The target is a resolvase/invertase-type recombinase catalytic domain-containing protein from Bacillota.

Target sequence: MNISFGYMRVSTKEQNLDRQLKVIKQYVSDEKYIYSDKASGKSMDREGFQNMLKAMRSGDTLYIKSIDRLGRNKVQIKEYLETFKKNGIRVKVIDMPTTMQDYPEG

Starting nanobody binder, numbered sequentially rather than by an antibody scheme: QVQLQESGGGLVQAGGSLRLSCAASGTTIKFAVMGWYRQAPGKQREWVAGILSERVTDYADFVKGRFTISRDNAKNTVFLQMNSLKPEDTAVYYCNRKFYTNGGGDDPWGKGTQVTVSS

Predicted structure:
């Protein structure tokens, strides 16, 4: 059974998880599949993201609000996108409508 | 069957260094997200570091700046260089792969390698 996952992340200066949660809940109804990280003072923790990666399987879908949730820079984002594709994970970016369409596997 | 074998642990004084190895067989790790985990007595296993590529690595806050994860694709091996070790780093260390292609479950955990840091 293919599972929809959600991932949320906040900057060190704001608590916007509730807003992101409302948006992601439109696509991921079971909160146990919604993972999150908060930035702490001098660092940005990725433990939630890494735990999510361990739970995901080929055929699953990941919902994130914006592409920058995948990484700190362009290189990291690109490499995660390539890795998700190679492992059969669909990434849907809510703020990028073209990613929200389903395409045939090919 | 995928098998992961951890090695390189030992007893070391606080402030010392160790280099852990995780040799994989039964699959290539070149395209996998690999991770190091640790489990101290009476605690749950916790994530320590992850590697997607030489350019894409992540670390738990409690080891950031002290540990470095790396990978040698020719040897099908992941490493964890541990510097400035503290007694609280004492644990059994495991490696594991993320993502799998069936609905059956995770790759099996190895036996791990014991790291003991004395004060």
């Amino acid at each position: 059974m293919n599972i929809s996952f959600g991932y949320m992340r906040v900057s060190t200066k704001e608590q916007n998880l509730d807003r992101q949660l409302k948006v992601i809940k439109q696509y991921v109804s079971d909160e146990k599949y919604i993972y999150s990280d908060k930035a702490s003072g001098k660092s940005m923790d990725r433990e939630g993201f890494q735990n999510m990666l361990k739970a995901m399987r080929s055929g699953d879908t990941l919902y994130i609000k914006s592409i920058d949730r995948l990484g700190r820079n362009k290189v990291q984002i690109k490499e995660y996108l390539e890795t998700f594709k190679k492992n059969g994970i669909r990434v849907k970016v809510i703020d990028m409508p073209t990613t929200m369409q389903d395409y045939p596997e090919g | 069957q995928v098998q992961l074998q951890e090695s390189g642990g030992g007893l070391v004084q606080a402030g010392g260094s160790l280099r852990l190895s995780c040799a994989a067989s039964g699959t290539t790790i070149k395209f996998a997200v690999m991770g190091w985990y640790r489990q101290a007595p009476g605690k749950q296993r916790e994530w320590v570091a992850g590697i997607l590529s030489e350019r894409v690595t992540d670390y738990a806050d409690f080891v950031k700046g002290r540990f470095t994860i790396s990978r040698d694709n020719a040897k099908n091996t992941v490493f964890l260089q541990m510097n400035s070790l503290k007694p609280e780093d004492t644990a059994v260390y495991y490696c594991n792969r993320k993502f799998y292609t069936n609905g059956g479950g995770d790759d099996p955990w190895g036996k791990g390698t014991q790291v003991t840091v004395s004060s």

All structures and binding outcomes here are computer predictions, not measurements.

## Round 1: Phe99→Tyr

The binder's Phe99, in CDR3, nestles among the target's Leu53, Met56, Thr83, Phe84, Asn87 and Ile89. What does Phe99→Tyr do to affinity?

Predicted affinity falls sharply, and the variant cannot be placed reliably. The added hydroxyl is probably unwelcome in this largely nonpolar pocket. The starting design remains the template, our best so far.

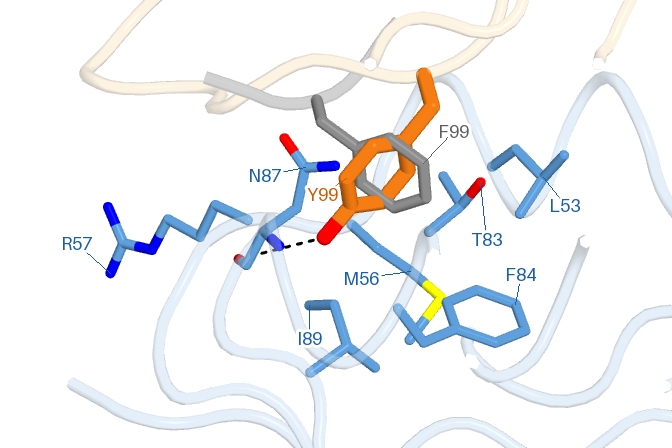
Phe99→Tyr near target Leu53, Met56 and Phe84, with the old side chain gray, the new one orange and target residues blue. Here and below, any dashes link polar atoms that lie close in one sampled model; the text counts only contacts that most of the models share.

## Round 2: Leu52→Tyr

In CDR2, Leu52 rests against the target's Glu79, Tyr80 and Thr83. Suppose we introduce Leu52→Tyr: is binding predicted to drop?

Yes, steeply, and the pose becomes uncertain. A long, rigid ring may not fit where leucine lies against the helix.

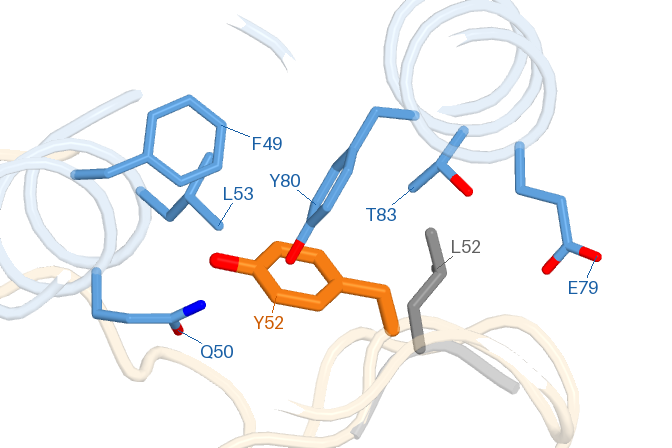
Leu52→Tyr, laid onto the earlier pose, near target Glu79, Tyr80 and Thr83.

## Round 3: Phe99→Gln

Return to Phe99, between the target's Leu53 and Phe84. How does Phe99→Gln alter the interaction?

The modelled interaction is greatly diminished, with no dependable pose. Glutamine is smaller than tyrosine, so polarity is the likelier common problem: burying an amide without hydrogen-bond partners is costly.

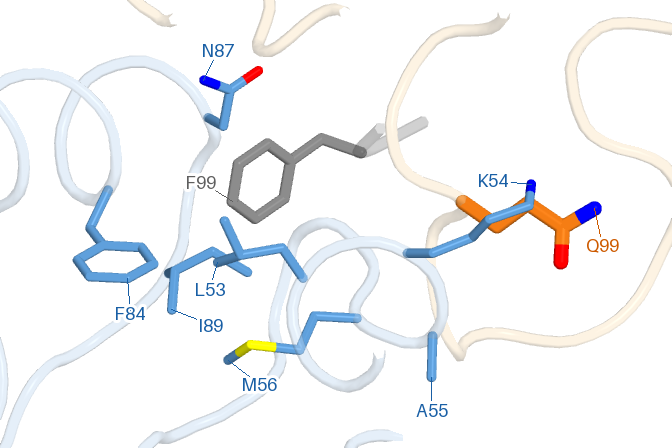
Phe99→Gln, laid onto the earlier pose, near target Leu53, Met56 and Phe84.

## Round 4: Asp58→Leu

Asp58, in CDR2, lies against the target's Arg46 and forms salt bridges with it and Arg72. What effect does Asp58→Leu have on affinity?

Computed affinity decreases greatly, and no convincing complex emerges. Leucine is similar in size but uncharged, which presumably leaves the arginines without their partner.

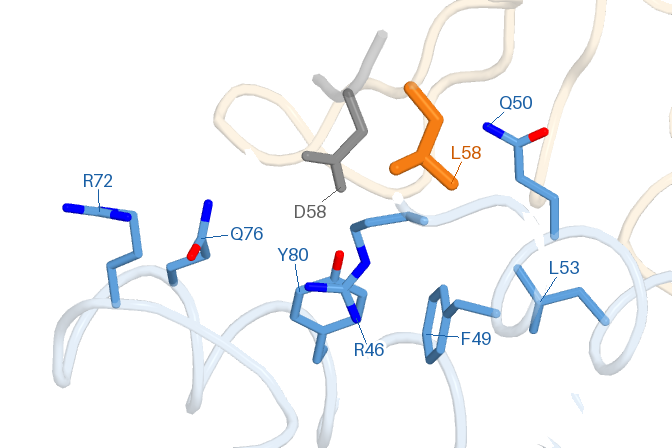
Asp58→Leu near target Arg46 and Arg72.

## Round 5: Ser53→Thr

The binder's Ser53, in CDR2, hydrogen-bonds to the target's Glu79. If we make Ser53→Thr, should binding drop?

Yes, it is predicted to drop, and the placement is unreliable. Threonine keeps a hydroxyl, but its extra methyl may crowd the site or turn that hydroxyl away.

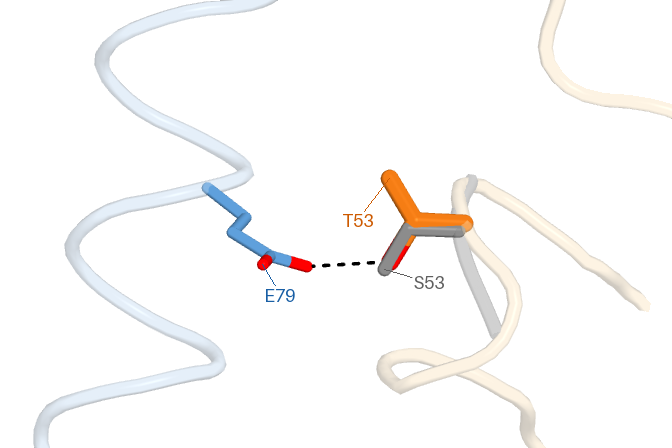
Ser53→Thr near target Glu79.

## Round 6: Ser53→Val

Stay with Ser53 and its bond to the target's Glu79. How does Ser53→Val change the interaction?

The predicted interaction is much weaker, again without a trustworthy pose. Valine branches like threonine but lacks the hydroxyl, so the larger loss suggests that both small size and hydrogen bonding matter.

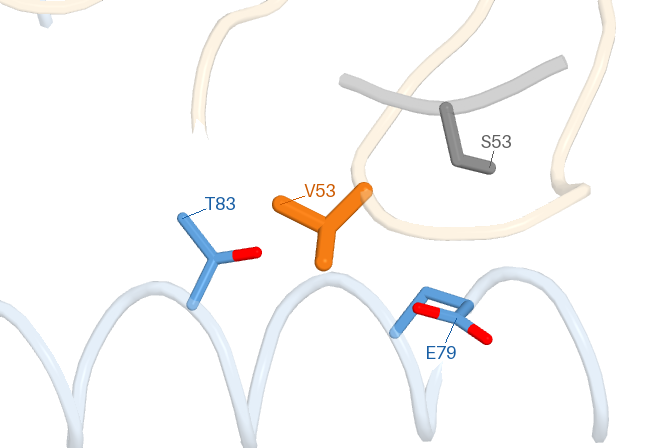
Ser53→Val near target Glu79 and Thr83.

## Round 7: Asp58→Lys

Asp58 pairs with the target's Arg46 and Arg72. What happens to affinity with Asp58→Lys?

Predicted affinity plunges, and the binder's position is unresolved. Lysine would probably repel the arginines. Together with leucine, it points to a need for negative charge here.

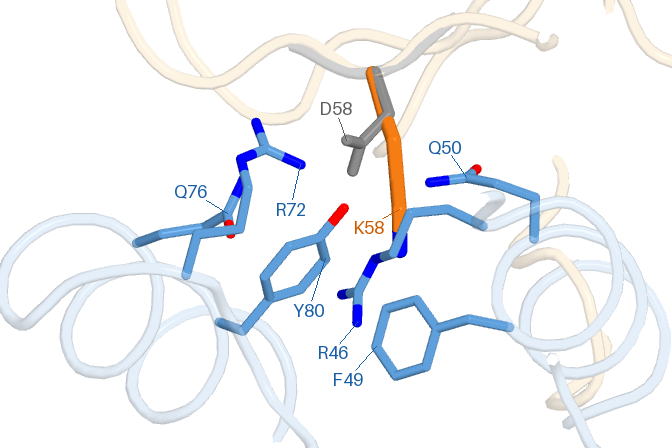
Asp58→Lys, laid onto the earlier pose, near target Arg46 and Arg72.

## Round 8: Lys98→Leu

Lys98, in CDR3, hydrogen-bonds to the target's Gln50 and lies along Gln50, Leu53 and Lys54. Assume Lys98→Leu: is binding expected to fall?

No, it is predicted to rise, and this variant becomes the template. Leu98 keeps the contacts with Leu53 and Lys54 but gives up Gln50, while the binder's Arg55 leaves target Val75. Nonpolar packing, without a positive charge beside Lys54, is apparently worth more than the hydrogen bond.

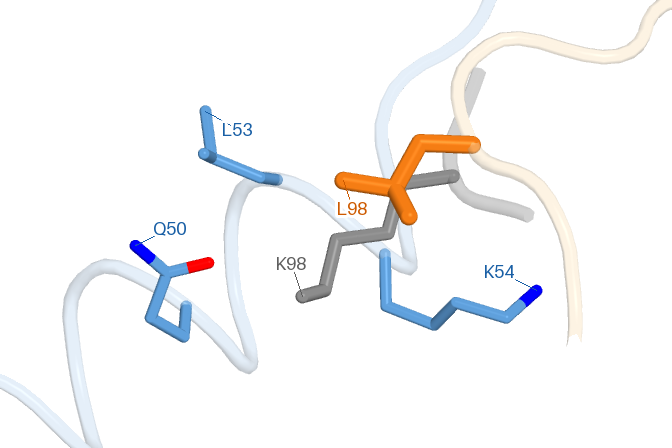
Lys98→Leu near target Gln50, Leu53 and Lys54.

## Round 9: Phe99→Ile

In this template, Phe99 touches the target's Leu53, Met56, Phe84, Asn87 and Ile89. How does Phe99→Ile affect the interaction?

The computed interaction is about the same, so the template stands. Ile99 loses Met56, keeps the other neighbors and adds a backbone hydrogen bond with Leu53. Elsewhere, the binder's Tyr100 gains hydrogen bonds while Asp58 loses its bridge to target Arg72. The pocket seems to need nonpolar character more than a ring.

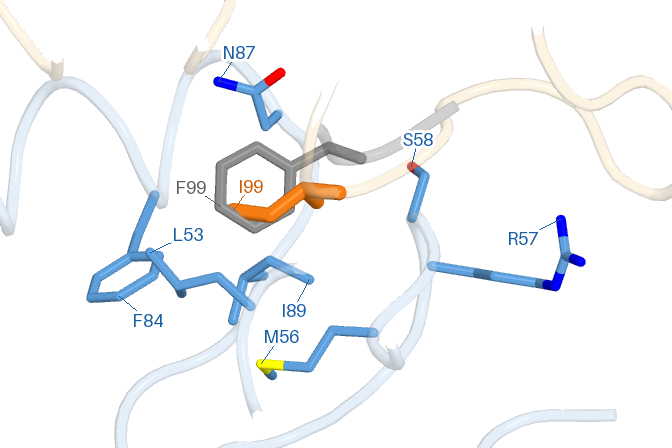
Phe99→Ile near target Leu53, Phe84 and Ile89.

## Round 10: Phe99→Val

Phe99 still spans that pocket, from the target's Met56 to Phe84. What does Phe99→Val do to affinity?

There is no discernible change in predicted affinity, and Phe99 stays. Valine reaches only Leu53 and Asn87, but new contacts elsewhere, including a backbone hydrogen bond from the binder's Thr101 to target Asn87, may compensate.

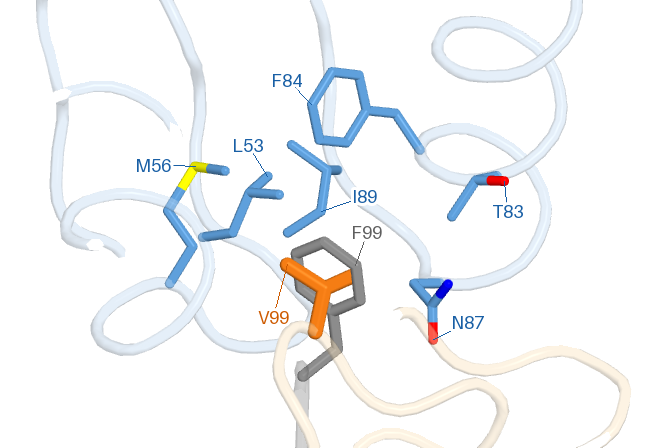
Phe99→Val near target Leu53 and Asn87.

## Round 11: Tyr100→Lys

Tyr100, in CDR3, only grazes the target's Arg57 in the current template. With Tyr100→Lys, is binding predicted to drop?

No, it is predicted to rise substantially, and the swap joins Leu98 in the template. Lys100 lies along the target's Ala55, Met56 and Arg57 and forms a backbone hydrogen bond with Met56. The binder's Phe99 gains one with target Leu53, although the Asp58 and Asp106 salt bridges to target Arg72 and Arg57, respectively, disappear. A slender, flexible side chain probably lets CDR3 settle closer. Nothing in the contacts credits its charge.

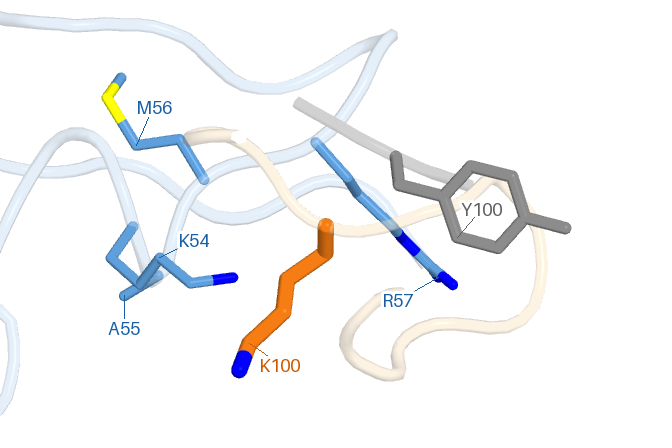
Tyr100→Lys near target Ala55, Met56 and Arg57.

## Round 12: Asn96→Ser

Asn96, in CDR3, both hydrogen-bonds to and presses against the target's Lys54. How does Asn96→Ser alter the interaction?

The modelled interaction is diminished. Serine keeps the hydrogen bond but loses the packing, and the binder's Arg97 loses its backbone bond to Lys54. Asparagine's extra reach may help seat the loop.

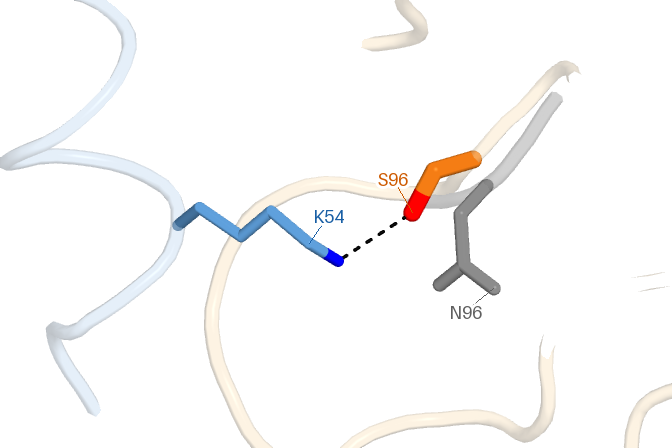
Asn96→Ser near target Lys54.

## Round 13: Arg97→Phe

Arg97, also in CDR3, meets the target only through a backbone hydrogen bond to Lys54. What effect does Arg97→Phe have on affinity?

Predicted affinity decreases sharply. The backbone bond survives, but the binder's Ser53 loses its hydrogen bond to target Glu79, and framework Trp47 parts from target Arg46 and Glu47. Such distant changes suggest that arginine supports the binder's shape.

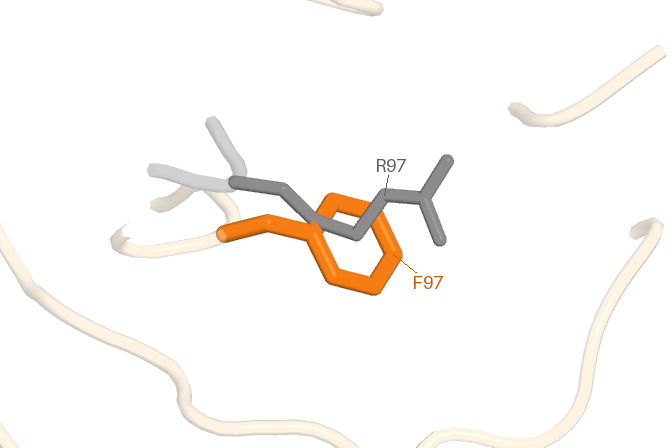
Arg97→Phe, with no target residue close enough to draw.

## Round 14: Arg97→Asn

Consider Arg97 again, with its backbone bond to the target's Lys54. Would Arg97→Asn lower binding?

Yes, a large drop is predicted. That bond persists, while the binder's Phe99 loses its backbone bond with target Leu53. Aromatic and polar replacements both fare badly, which fits a structural role for arginine, though the contacts do not establish one.

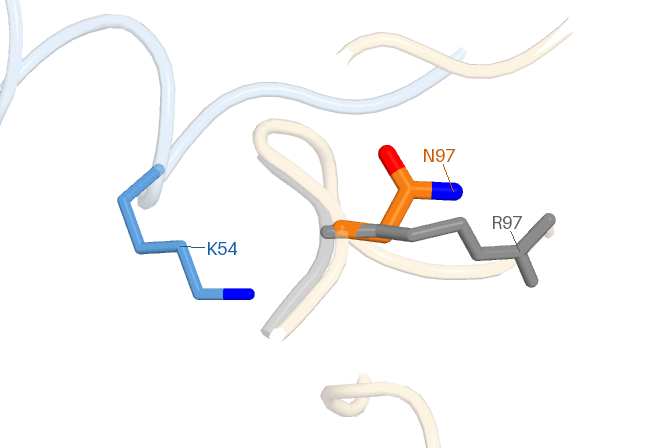
Arg97→Asn near target Lys54.

## Round 15: Gly50→Phe

The binder's Gly50, in CDR2, hardly reaches the target's Gln50. How does Gly50→Phe change the interaction?

The predicted interaction is essentially unaltered, so glycine stays. The ring meets the target's Phe49, Gln50 and Tyr80, but the binder's Asp58 loses a hydrogen bond to Tyr80, and Phe99 loses touch with target Thr83. Gains and losses may cancel.

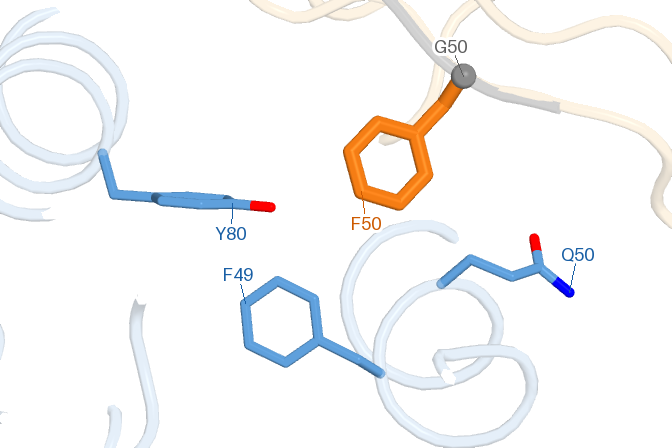
Gly50→Phe near target Phe49, Gln50 and Tyr80.

## Round 16: Leu98→Glu

Leu98 now sits against the target's Leu53. What does Leu98→Glu do to affinity?

Computed affinity decreases. Glutamate merely brushes the target's Gln50, Leu53 and Lys54, forming no salt bridge. Leucine has now outperformed both charges, suggesting that this spot prefers a nonpolar side chain.

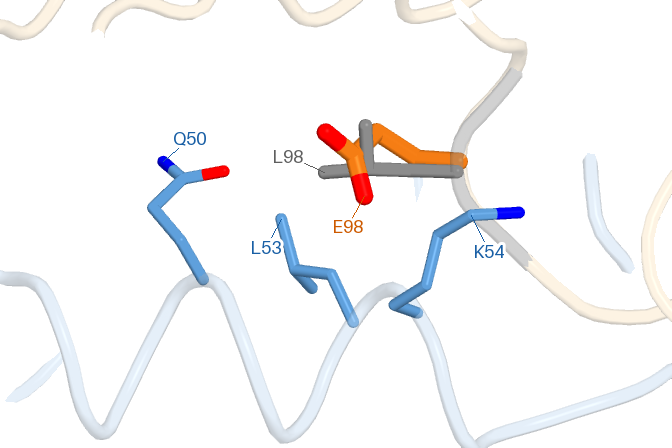
Leu98→Glu near target Gln50, Leu53 and Lys54.

## Round 17: Thr101→Trp

Thr101, in CDR3, makes only glancing contact with the target's Arg57. Suppose we introduce Thr101→Trp: does predicted binding fall?

Yes, by a wide margin. Tryptophan only skims target Asn87. The binder's Asp58 regains its bridge to target Arg72, but Lys100 loses its packing against target Met56, and Asn102 loses its backbone bond to Arg57. The bulk probably displaces the loop while adding little contact.

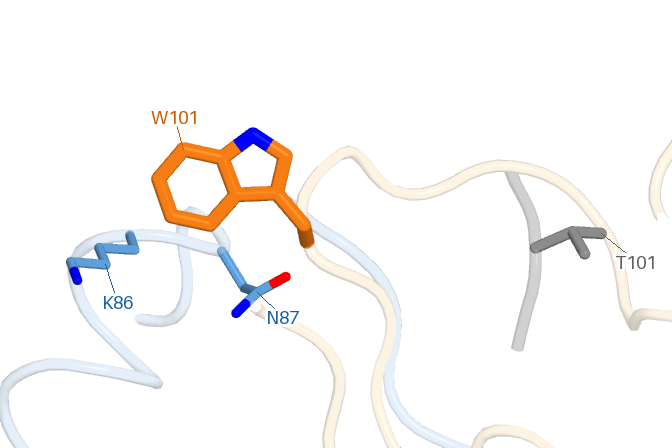
Thr101→Trp, with the old binder laid onto the new pose, near target Lys86 and Asn87.

## What this target wants

The best design carries Lys98→Leu and Tyr100→Lys. It has a confidently modelled interface and is predicted to bind far better than the start.

Final sequence: QVQLQESGGGLVQAGGSLRLSCAASGTTIKFAVMGWYRQAPGKQREWVAGILSERVTDYADFVKGRFTISRDNAKNTVFLQMNSLKPEDTAVYYCNRLFKTNGGGDDPWGKGTQVTVSS

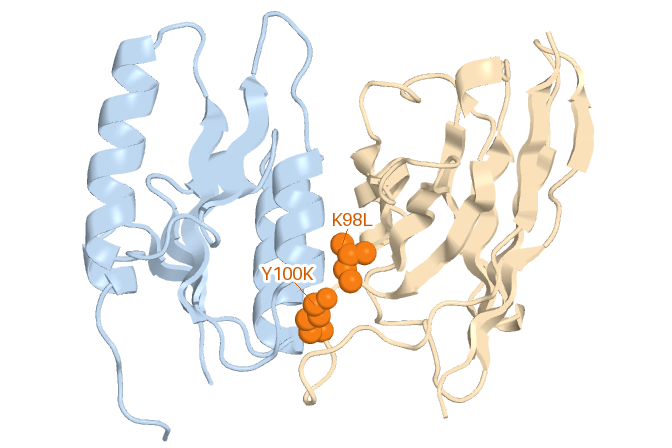
The final complex, with the target pale blue, the binder pale orange and the changed side chains, Leu98 and Lys100, as orange spheres.

In CDR3, the predictions favor nonpolar residues at binder position 98, against target Leu53, and at 99, in the pocket around target Leu53 and Phe84, where Phe, Ile and Val perform similarly. They favor flexible Lys100 along the target's Ala55 to Arg57, Asn96 against its Lys54, and keeping Arg97 despite its lack of side-chain contact.

In CDR2, they favor compact Leu52 against target Tyr80, a small hydroxyl at 53 for target Glu79, and a negative charge at 58 for target Arg46. Framework Trp47 and Trp109 also touch the target but remain untested.

The predictions disfavor charge at binder position 98, polar groups at 99, branching at 53, loss of the acid at 58, and large rings at 52 or 101. A ring at 50 is tolerated, but its extra contact brings no predicted gain.